The target is ribosomal protein L10e/L16 from the CS clade: MPRRIKFRKAHKSMGFNETICPNTRQLAFGLYGIRAMEHCRIPARTLEAARRTLRRTIKKSAMLWIRVTPNVPVTSKPAEVRMGKGKGSLDYWAAPIRPGQVLFEMDRCSRNDVLAALHSIQSKMPIKLGFLEWS

The starting nanobody, numbered sequentially like the target: QVQLQESGGGVVGPGGSLRLACAFSGRIPSDSIIAWFRQTPGEERDFVAAIDLRDNLTSYGDFVEGRFTITRDNAKNTVNLQMNFLKPEDTADYYCAARVKRRGRPADDYWGQGTQVTVSS

Computed backbone of the complex, before any changes:
Amino acid sequence: MPRRIKFRKAHKSMGFNETICPNTRQLAFGLYGIRAMEHCRIPARTLEAARRTLRRTIKKSAMLWIRVTPNVPVTSKPAEVRMGKGKGSLDYWAAPIRPGQVLFEMDRCSRNDVLAALHSIQSKMPIKLGFLEWS
Amino acid sequence: QVQLQESGGGVVGPGGSLRLACAFSGRIPSDSIIAWFRQTPGEERDFVAAIDLRDNLTSYGDFVEGRFTITRDNAKNTVNLQMNFLKPEDTADYYCAARVKRRGRPADDYWGQGTQVTVSS
Repeated sequence: MPRRIKFRKAHKSMGFNETICPNTRQLAFGLYGIRAMEHCRIPARTLEAARRTLRRTIKKSAMLWIRVTPNVPVTSKPAEVRMGKGKGSLDYWAAPIRPGQVLFEMDRCSRNDVLAALHSIQSKMPIKLGFLEWS
Repeated sequence: QVQLQESGGGVVGPGGSLRLACAFSGRIPSDSIIAWFRQTPGEERDFVAAIDLRDNLTSYGDFVEGRFTITRDNAKNTVNLQMNFLKPEDTADYYCAARVKRRGRPADDYWGQGTQVTVSS
């Protein structure tokens, strides 16, 4: 039965948490981020292509962080399994993604630079992307 | 340990100006980011402006529309927010924050206690 009313009240009375500042932990490294708006698994090659596009789009002095790791192996149908285990062979690695999850963070670049970079990678990504600011 | 102290808040009429200052105590790494945020009771916090101490690159929230300027004063160890053409919707608590980078780890964020800005007709 605990309601979230206490949580909203505590958030509303930010002066109540005079020992803790306003905080959301979505962005951990930079001022700006690009987040997923949908669920999917993104292949490592797709993430790398997006990273390269971001790196090329933003200033070379800008910082770029990748917040996701393609750590889920994806197998194909056995094309020819010489070792005979009945399992498919490794095809590629993928990152499991949930809505709201931060994919990239950036710093030492302008807000407009990040928005332009988001637009440039949107066509490479299988899901809709969203913009974040530090807040 | 970084401590931040805001000052310069107050009451001003529409169209007026205020200059907020964020003073630092302690050591601030040269790659830190100093930012201003604001919050109206019952609403989420808004990003106002930021300055990267490494290269003085500045960033502003959309609602600023050229009215505010963030600057750094190395001699005084402060970061200032000049707010011009103030509107009643700029009324809020203004917070200074520092994002201190850590190698290979999430940043440490430090926050001031805030200073109230009230724009009343």

All structures and binding outcomes here are computed, not measured.

## Variant 1: CDR3

As a variant of the starting design, our reference, D109Y is predicted to bind far more weakly. Asp109 in CDR3 forms a salt bridge with target Arg25 and packs against target Trp134. Tyrosine removes the charge and adds bulk, either of which could explain why no reliable pose emerges.

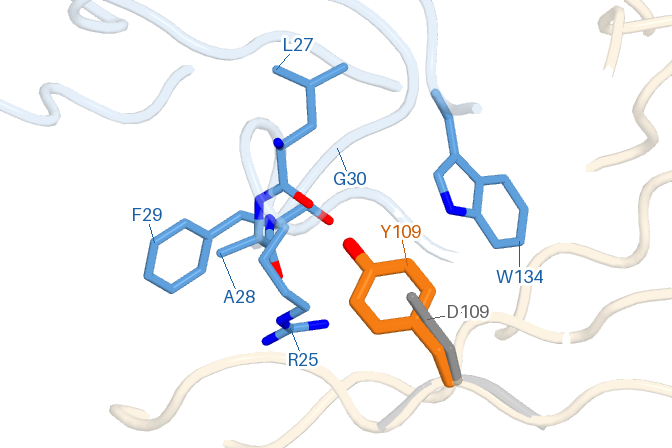
D109Y overlaid on the reference pose near target Arg25 and Trp134, with the old side chain gray, the new one orange and target residues blue. Here and below, any dashes link polar atoms that lie close in one sampled model; the text follows the consensus of the predictions, so the two can differ.

## Variant 2: all three CDRs

I33E+D52L+K101G: a worse binder in the model. Ile33 grazes target Leu31 and Asp107, Asp52 pairs with target Arg108, and Lys101 pairs with that same Asp107. The variant, whose placement is uncertain, gives up both salt bridges and brings a new acid near the target's aspartate. The individual costs cannot be separated.

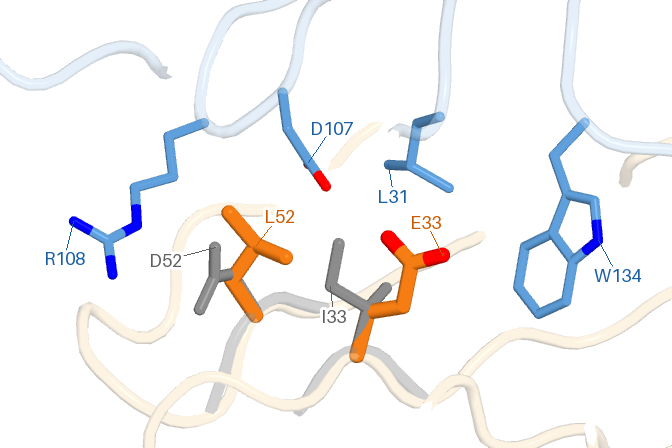
I33E and D52L overlaid on the reference pose beside target Leu31, Asp107 and Arg108.

## Variant 3: CDR2 and CDR3

With R54Q+S59W+P106I in place, the target is predicted to be engaged less well than by the reference. Glutamine should ease the repulsion between Arg54 and target Arg108. However, Ser59 hydrogen-bonds to target Tyr32 and Pro106 rests on target Ala28 and Phe29, and larger side chains may disturb both sites. The model settles on no clear arrangement.

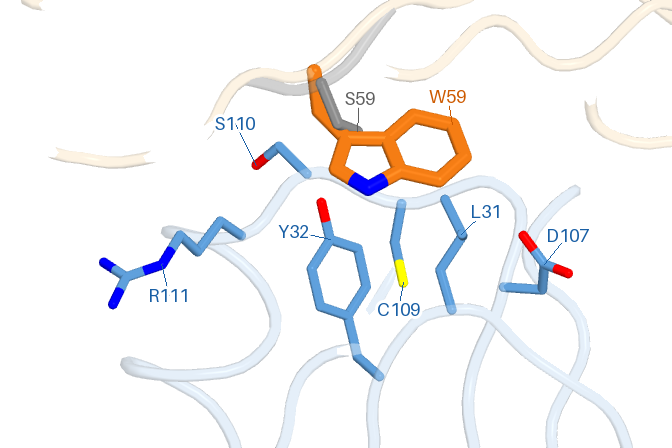
S59W overlaid on the reference pose near target Leu31 and Tyr32.

## Variant 4: positions 54, 105 and 109

The binder is changed by R54I+R105F+D109G, and the prediction is severe impairment. Arg54 lies against target Arg108, while Arg105 only brushes target Phe29. Glycine at 109 gives up the contacts with target Arg25 and Trp134. There is no dependable pose to inspect, but losing Asp109 is a plausible cause, given D109Y.

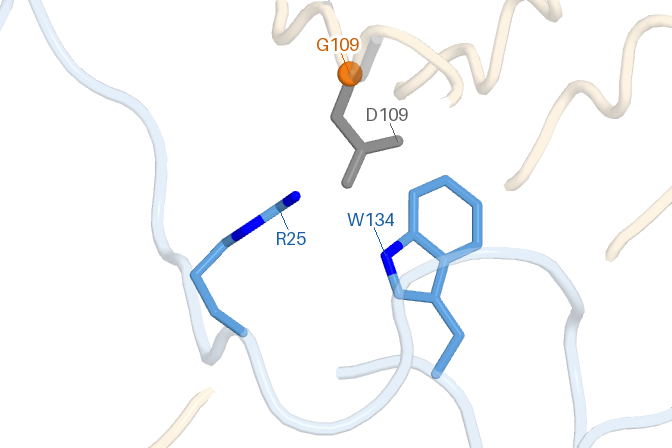
D109G overlaid on the reference pose beside target Arg25 and Trp134.

## Variant 5: positions 35, 59 and 101

A35F+S59L+K101M is expected to be a much weaker binder than the reference. Ala35 in CDR1 packs directly on target Trp134, so a phenyl ring may not fit. Leucine cannot keep Ser59's hydrogen bond to target Tyr32, nor methionine Lys101's salt bridge to target Asp107. Any of these could account for the poorly defined complex.

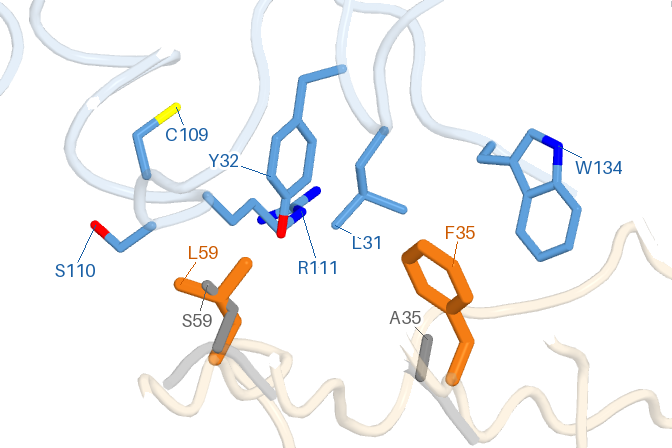
S59L and A35F with target Leu31, Tyr32 and Trp134.

## Variant 6: the base of CDR3

A98P: a far worse binder, by prediction. Ala98 makes only glancing contact with target Trp134, too little to explain why the pose becomes uncertain. Proline removes a backbone NH and restricts the chain, so it may misplace Ala97 and Arg99, which both pack on that tryptophan.

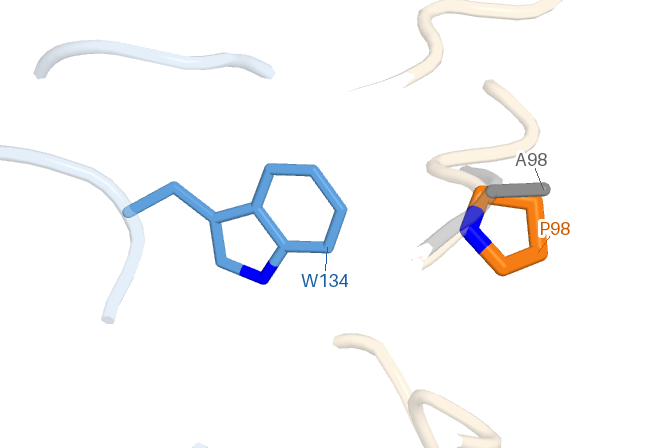
A98P overlaid on the reference pose next to target Trp134.

## Variant 7: positions 52, 57 and 105

With D52G+L57I+R105S in place, modelled engagement is worse than the reference's. Glycine removes Asp52's charge from beside target Asp107 and Arg108, and serine shortens a residue that skims target Phe29. Leu57 packs on target Arg108 and Cys109, where a β-branched isoleucine might sit differently. With no trustworthy pose, the cause stays open.

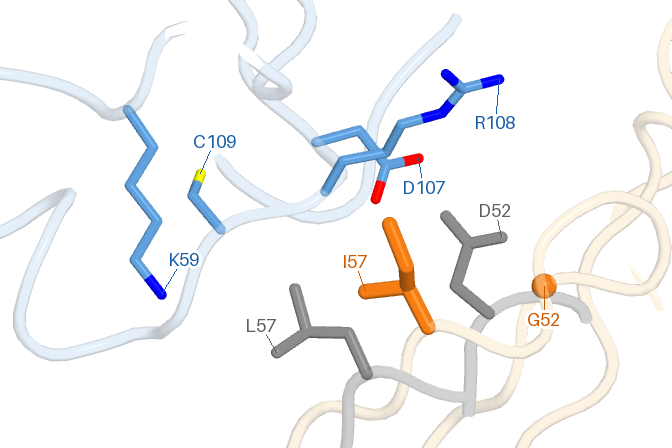
L57I and D52G beside target Asp107, Arg108 and Cys109.

## Variant 8: positions 33, 101 and 109

The substitutions are I33N+K101W+D109S, and computed binding is heavily impaired. Asparagine makes position 33 polar beside target Leu31. Probably more important, the salt bridges from Lys101 to target Asp107 and from Asp109 to target Arg25 are both forfeited. The model cannot place this variant with confidence.

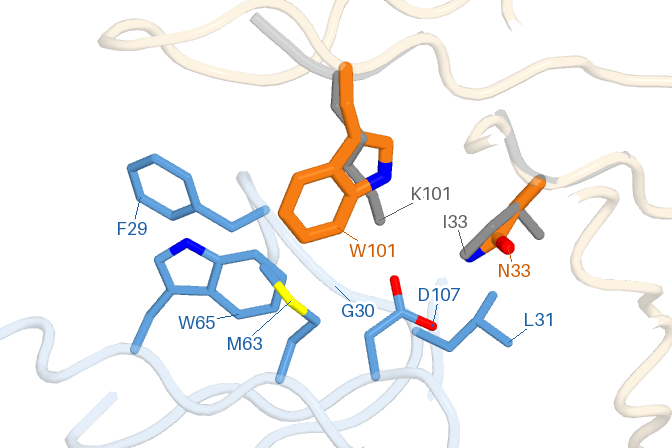
K101W and I33N overlaid on the reference pose near target Phe29, Leu31 and Asp107.

## Variant 9: position 52

On its own, D52G is predicted to bind more strongly than the reference. Asp52 in CDR2 pairs with target Arg108 but also sits close to the like-charged target Asp107. Gly52 makes no lasting contact, the pose shifts, and Ser59 gains a hydrogen bond to target Glu133. Relief of repulsion, or the extra room, apparently outweighs the lost salt bridge.

This suggests that the loss in variant 7 involved L57I or R105S. D52G is carried forward as the new reference.

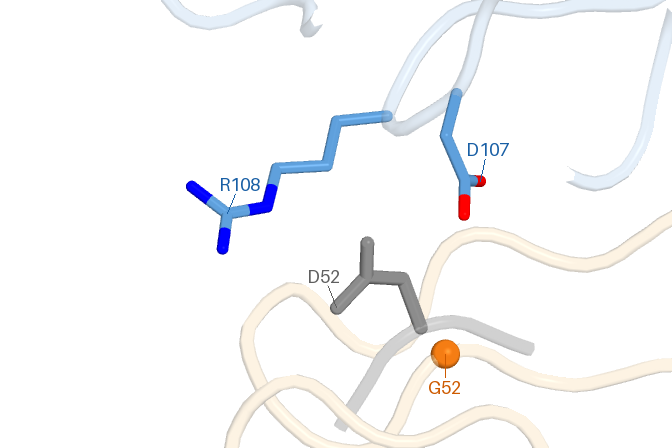
D52G beside target Asp107 and Arg108.

## Variant 10: position 106

P106G: much poorer predicted binding. In the reference, Pro106 packs on target Phe29. Glycine removes that nonpolar surface and probably loosens CDR3, and no convincing pose remains.

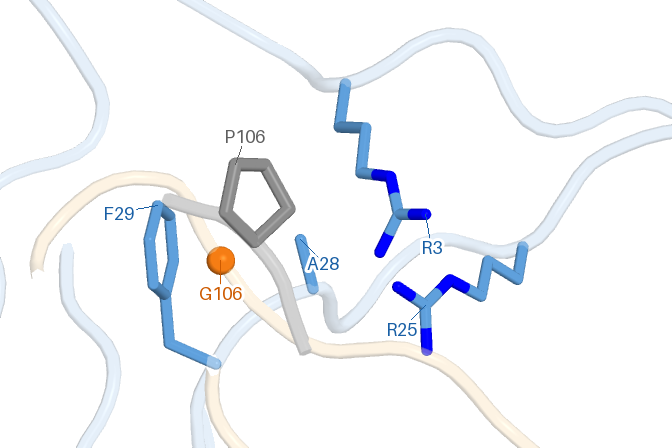
P106G overlaid on the reference pose near target Ala28 and Phe29.

## Variant 11: position 59

With S59W alone, the target is expected to be engaged far less well. Ser59 now hydrogen-bonds to both target Tyr32 and Glu133. An indole is unlikely to reproduce the geometry of that small hydroxyl and may crowd the site, which would fit the unresolved pose here and in variants 3 and 5.

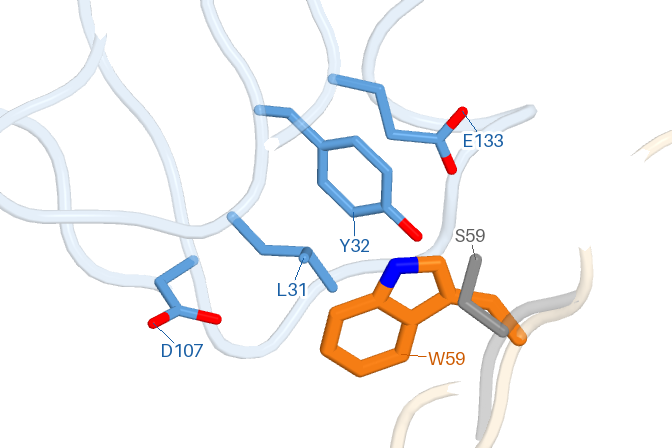
S59W overlaid on the reference pose near target Tyr32 and Glu133.

## Variant 12: CDR1 and CDR3

The binder is changed by D31E+A97P+R105K, with impairment as the predicted result. Asp31 forms a salt bridge with target Arg108, which Glu31 scarcely reaches. Pro97 still packs on target Trp134, and Lys105 lightly touches target Ile20 and Phe29.

The pose shifts, adding hydrogen bonds from Lys101 to the target's Phe29 backbone and from Asp109 to Trp134. These seem insufficient to offset the losses, which include framework Arg45's contacts with target Pro22 and Ser135, and Ala50's with target Leu31.

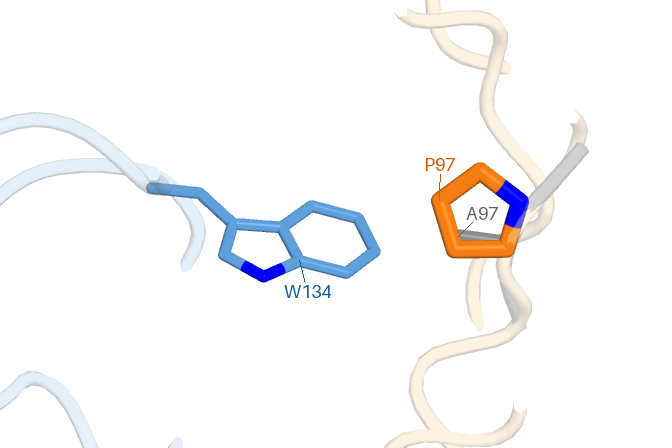
A97P beside target Trp134, with the old binder overlaid on the new pose.

## Variant 13: CDR1 and CDR2

D31Q+A50N+L57H is modelled as a far weaker binder than the reference. Glutamine cannot keep Asp31's salt bridge to target Arg108. Ala50, on target Leu31, and Leu57, on target Arg108 and Cys109, both become more polar, which may spoil their packing. No clear complex emerges to distinguish these effects.

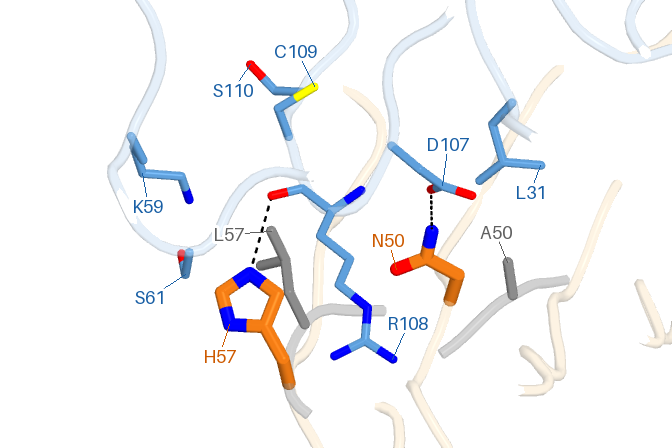
L57H and A50N near target Leu31, Arg108 and Cys109.

## Variant 14: positions 33, 99 and 108

I33F+R99K+D108L: a far worse binder in the calculation. Ile33 touches the target only lightly, and the binder's Asp108 has no consistent contact. Arg99, however, hydrogen-bonds to the backbone of target Leu27 and Gly30 and packs on Trp134. Lysine keeps the charge but lacks the flat, multi-donor guanidinium, making it a likely culprit, though it is not tested alone and the pose is indeterminate.

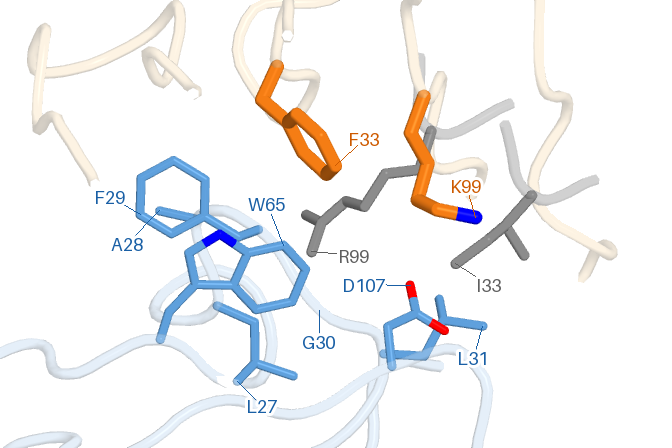
R99K and I33F with target Leu27, Gly30 and Leu31.

## Variant 15: position 105

With R105L in place, the target is predicted to be engaged about as well as by the reference. Leucine, like arginine, just brushes target Phe29, so the charge seems dispensable. The pose shifts, and Asp31's salt bridge to target Arg108 and Arg45's contacts with target Pro22 and Ser135 disappear, at no evident net cost. The reference stays D52G.

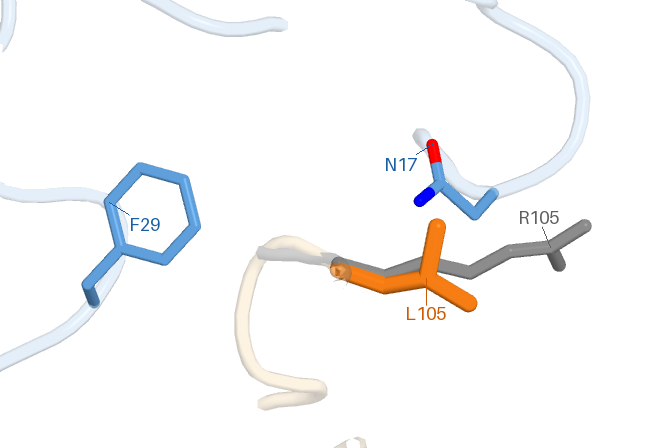
R105L near target Asn17 and Phe29, with the old binder overlaid on the new pose.

## Variant 16: positions 56, 57 and 105

The binder is changed by N56D+L57Y+R105L, and the prediction is a large enhancement. Tyr57 keeps leucine's packing on target Arg108 and Cys109, extends it to target Leu31, and hydrogen-bonds to the Cys109 backbone. Position 56 has no stable contact before or after, and Leu105 still skims target Phe29.

In the shifted pose, target Arg108 gains a salt bridge with Asp55 and packing from Ile33, and no longer lies close to Arg54. Asp31 trades its salt bridge with that arginine for a backbone hydrogen bond, while Arg45 leaves target Pro22.

Since R105L alone is neutral, the CDR2 pair probably supplies the gain. The contacts point to tyrosine, but an indirect effect of Asp56 cannot be excluded. All three substitutions are kept.

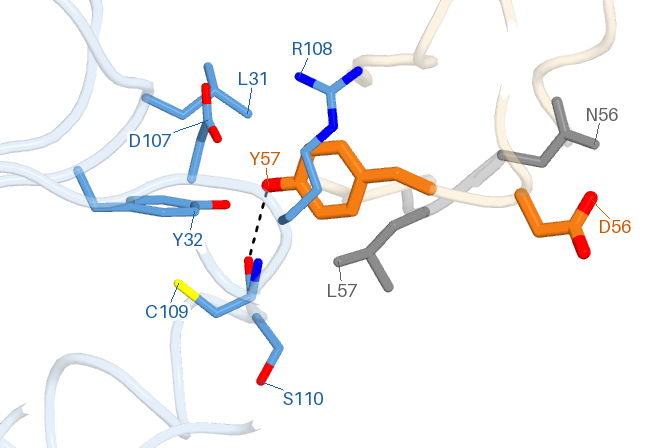
L57Y and N56D near target Leu31, Arg108 and Cys109.

## What the target wants

The best design overall is D52G+N56D+L57Y+R105L, with a confidently modelled interface and far better predicted binding than the start: QVQLQESGGGVVGPGGSLRLACAFSGRIPSDSIIAWFRQTPGEERDFVAAIGLRDDYTSYGDFVEGRFTITRDNAKNTVNLQMNFLKPEDTADYYCAARVKRRGLPADDYWGQGTQVTVSS

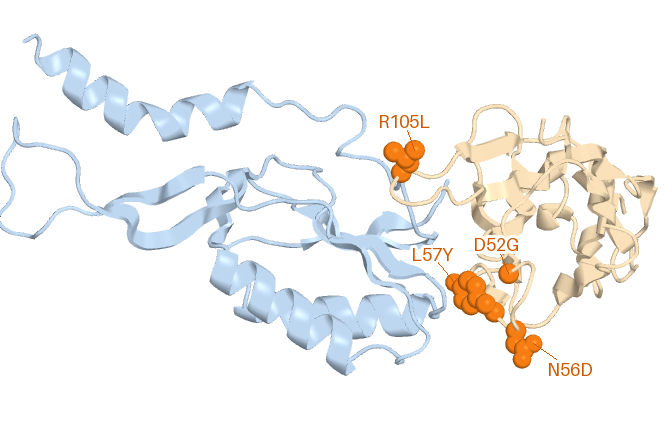
The final complex, with the target pale blue, the binder pale orange and side chains that differ from the start as orange spheres.

Around target Trp134, the predictions favor keeping the binder's small Ala35 and Ala97, framework Phe37, Arg99 and Asp109. Asp109 ends up hydrogen-bonded to the tryptophan, and every variant replacing it fares far worse. Along the target's Leu27–Gly30 loop, they favor Arg99's hydrogen-bond donors, Pro106's compact ring against Phe29, and Ala107's backbone bond to Ala28.

Target Leu31 takes nonpolar contact from Phe47, Ala50 and Tyr57, whose ring and hydroxyl also suit the neighboring Arg108 and Cys109. Target Tyr32 is best served by a small hydroxyl at binder position 59. The favored charge pairs are Lys101 with target Asp107, Asp55 with target Arg108, and Asp62 with target Arg111. Position 52 does better as glycine than as an acid beside target Asp107, while position 105 tolerates leucine.

The predictions argue against tyrosine at 109, tryptophan at 59, proline at 98 and glycine at 106, each costly on its own. Evidence against replacing Ala35, Ala50, Arg99 or Lys101 is weaker, because it comes only from combined substitutions.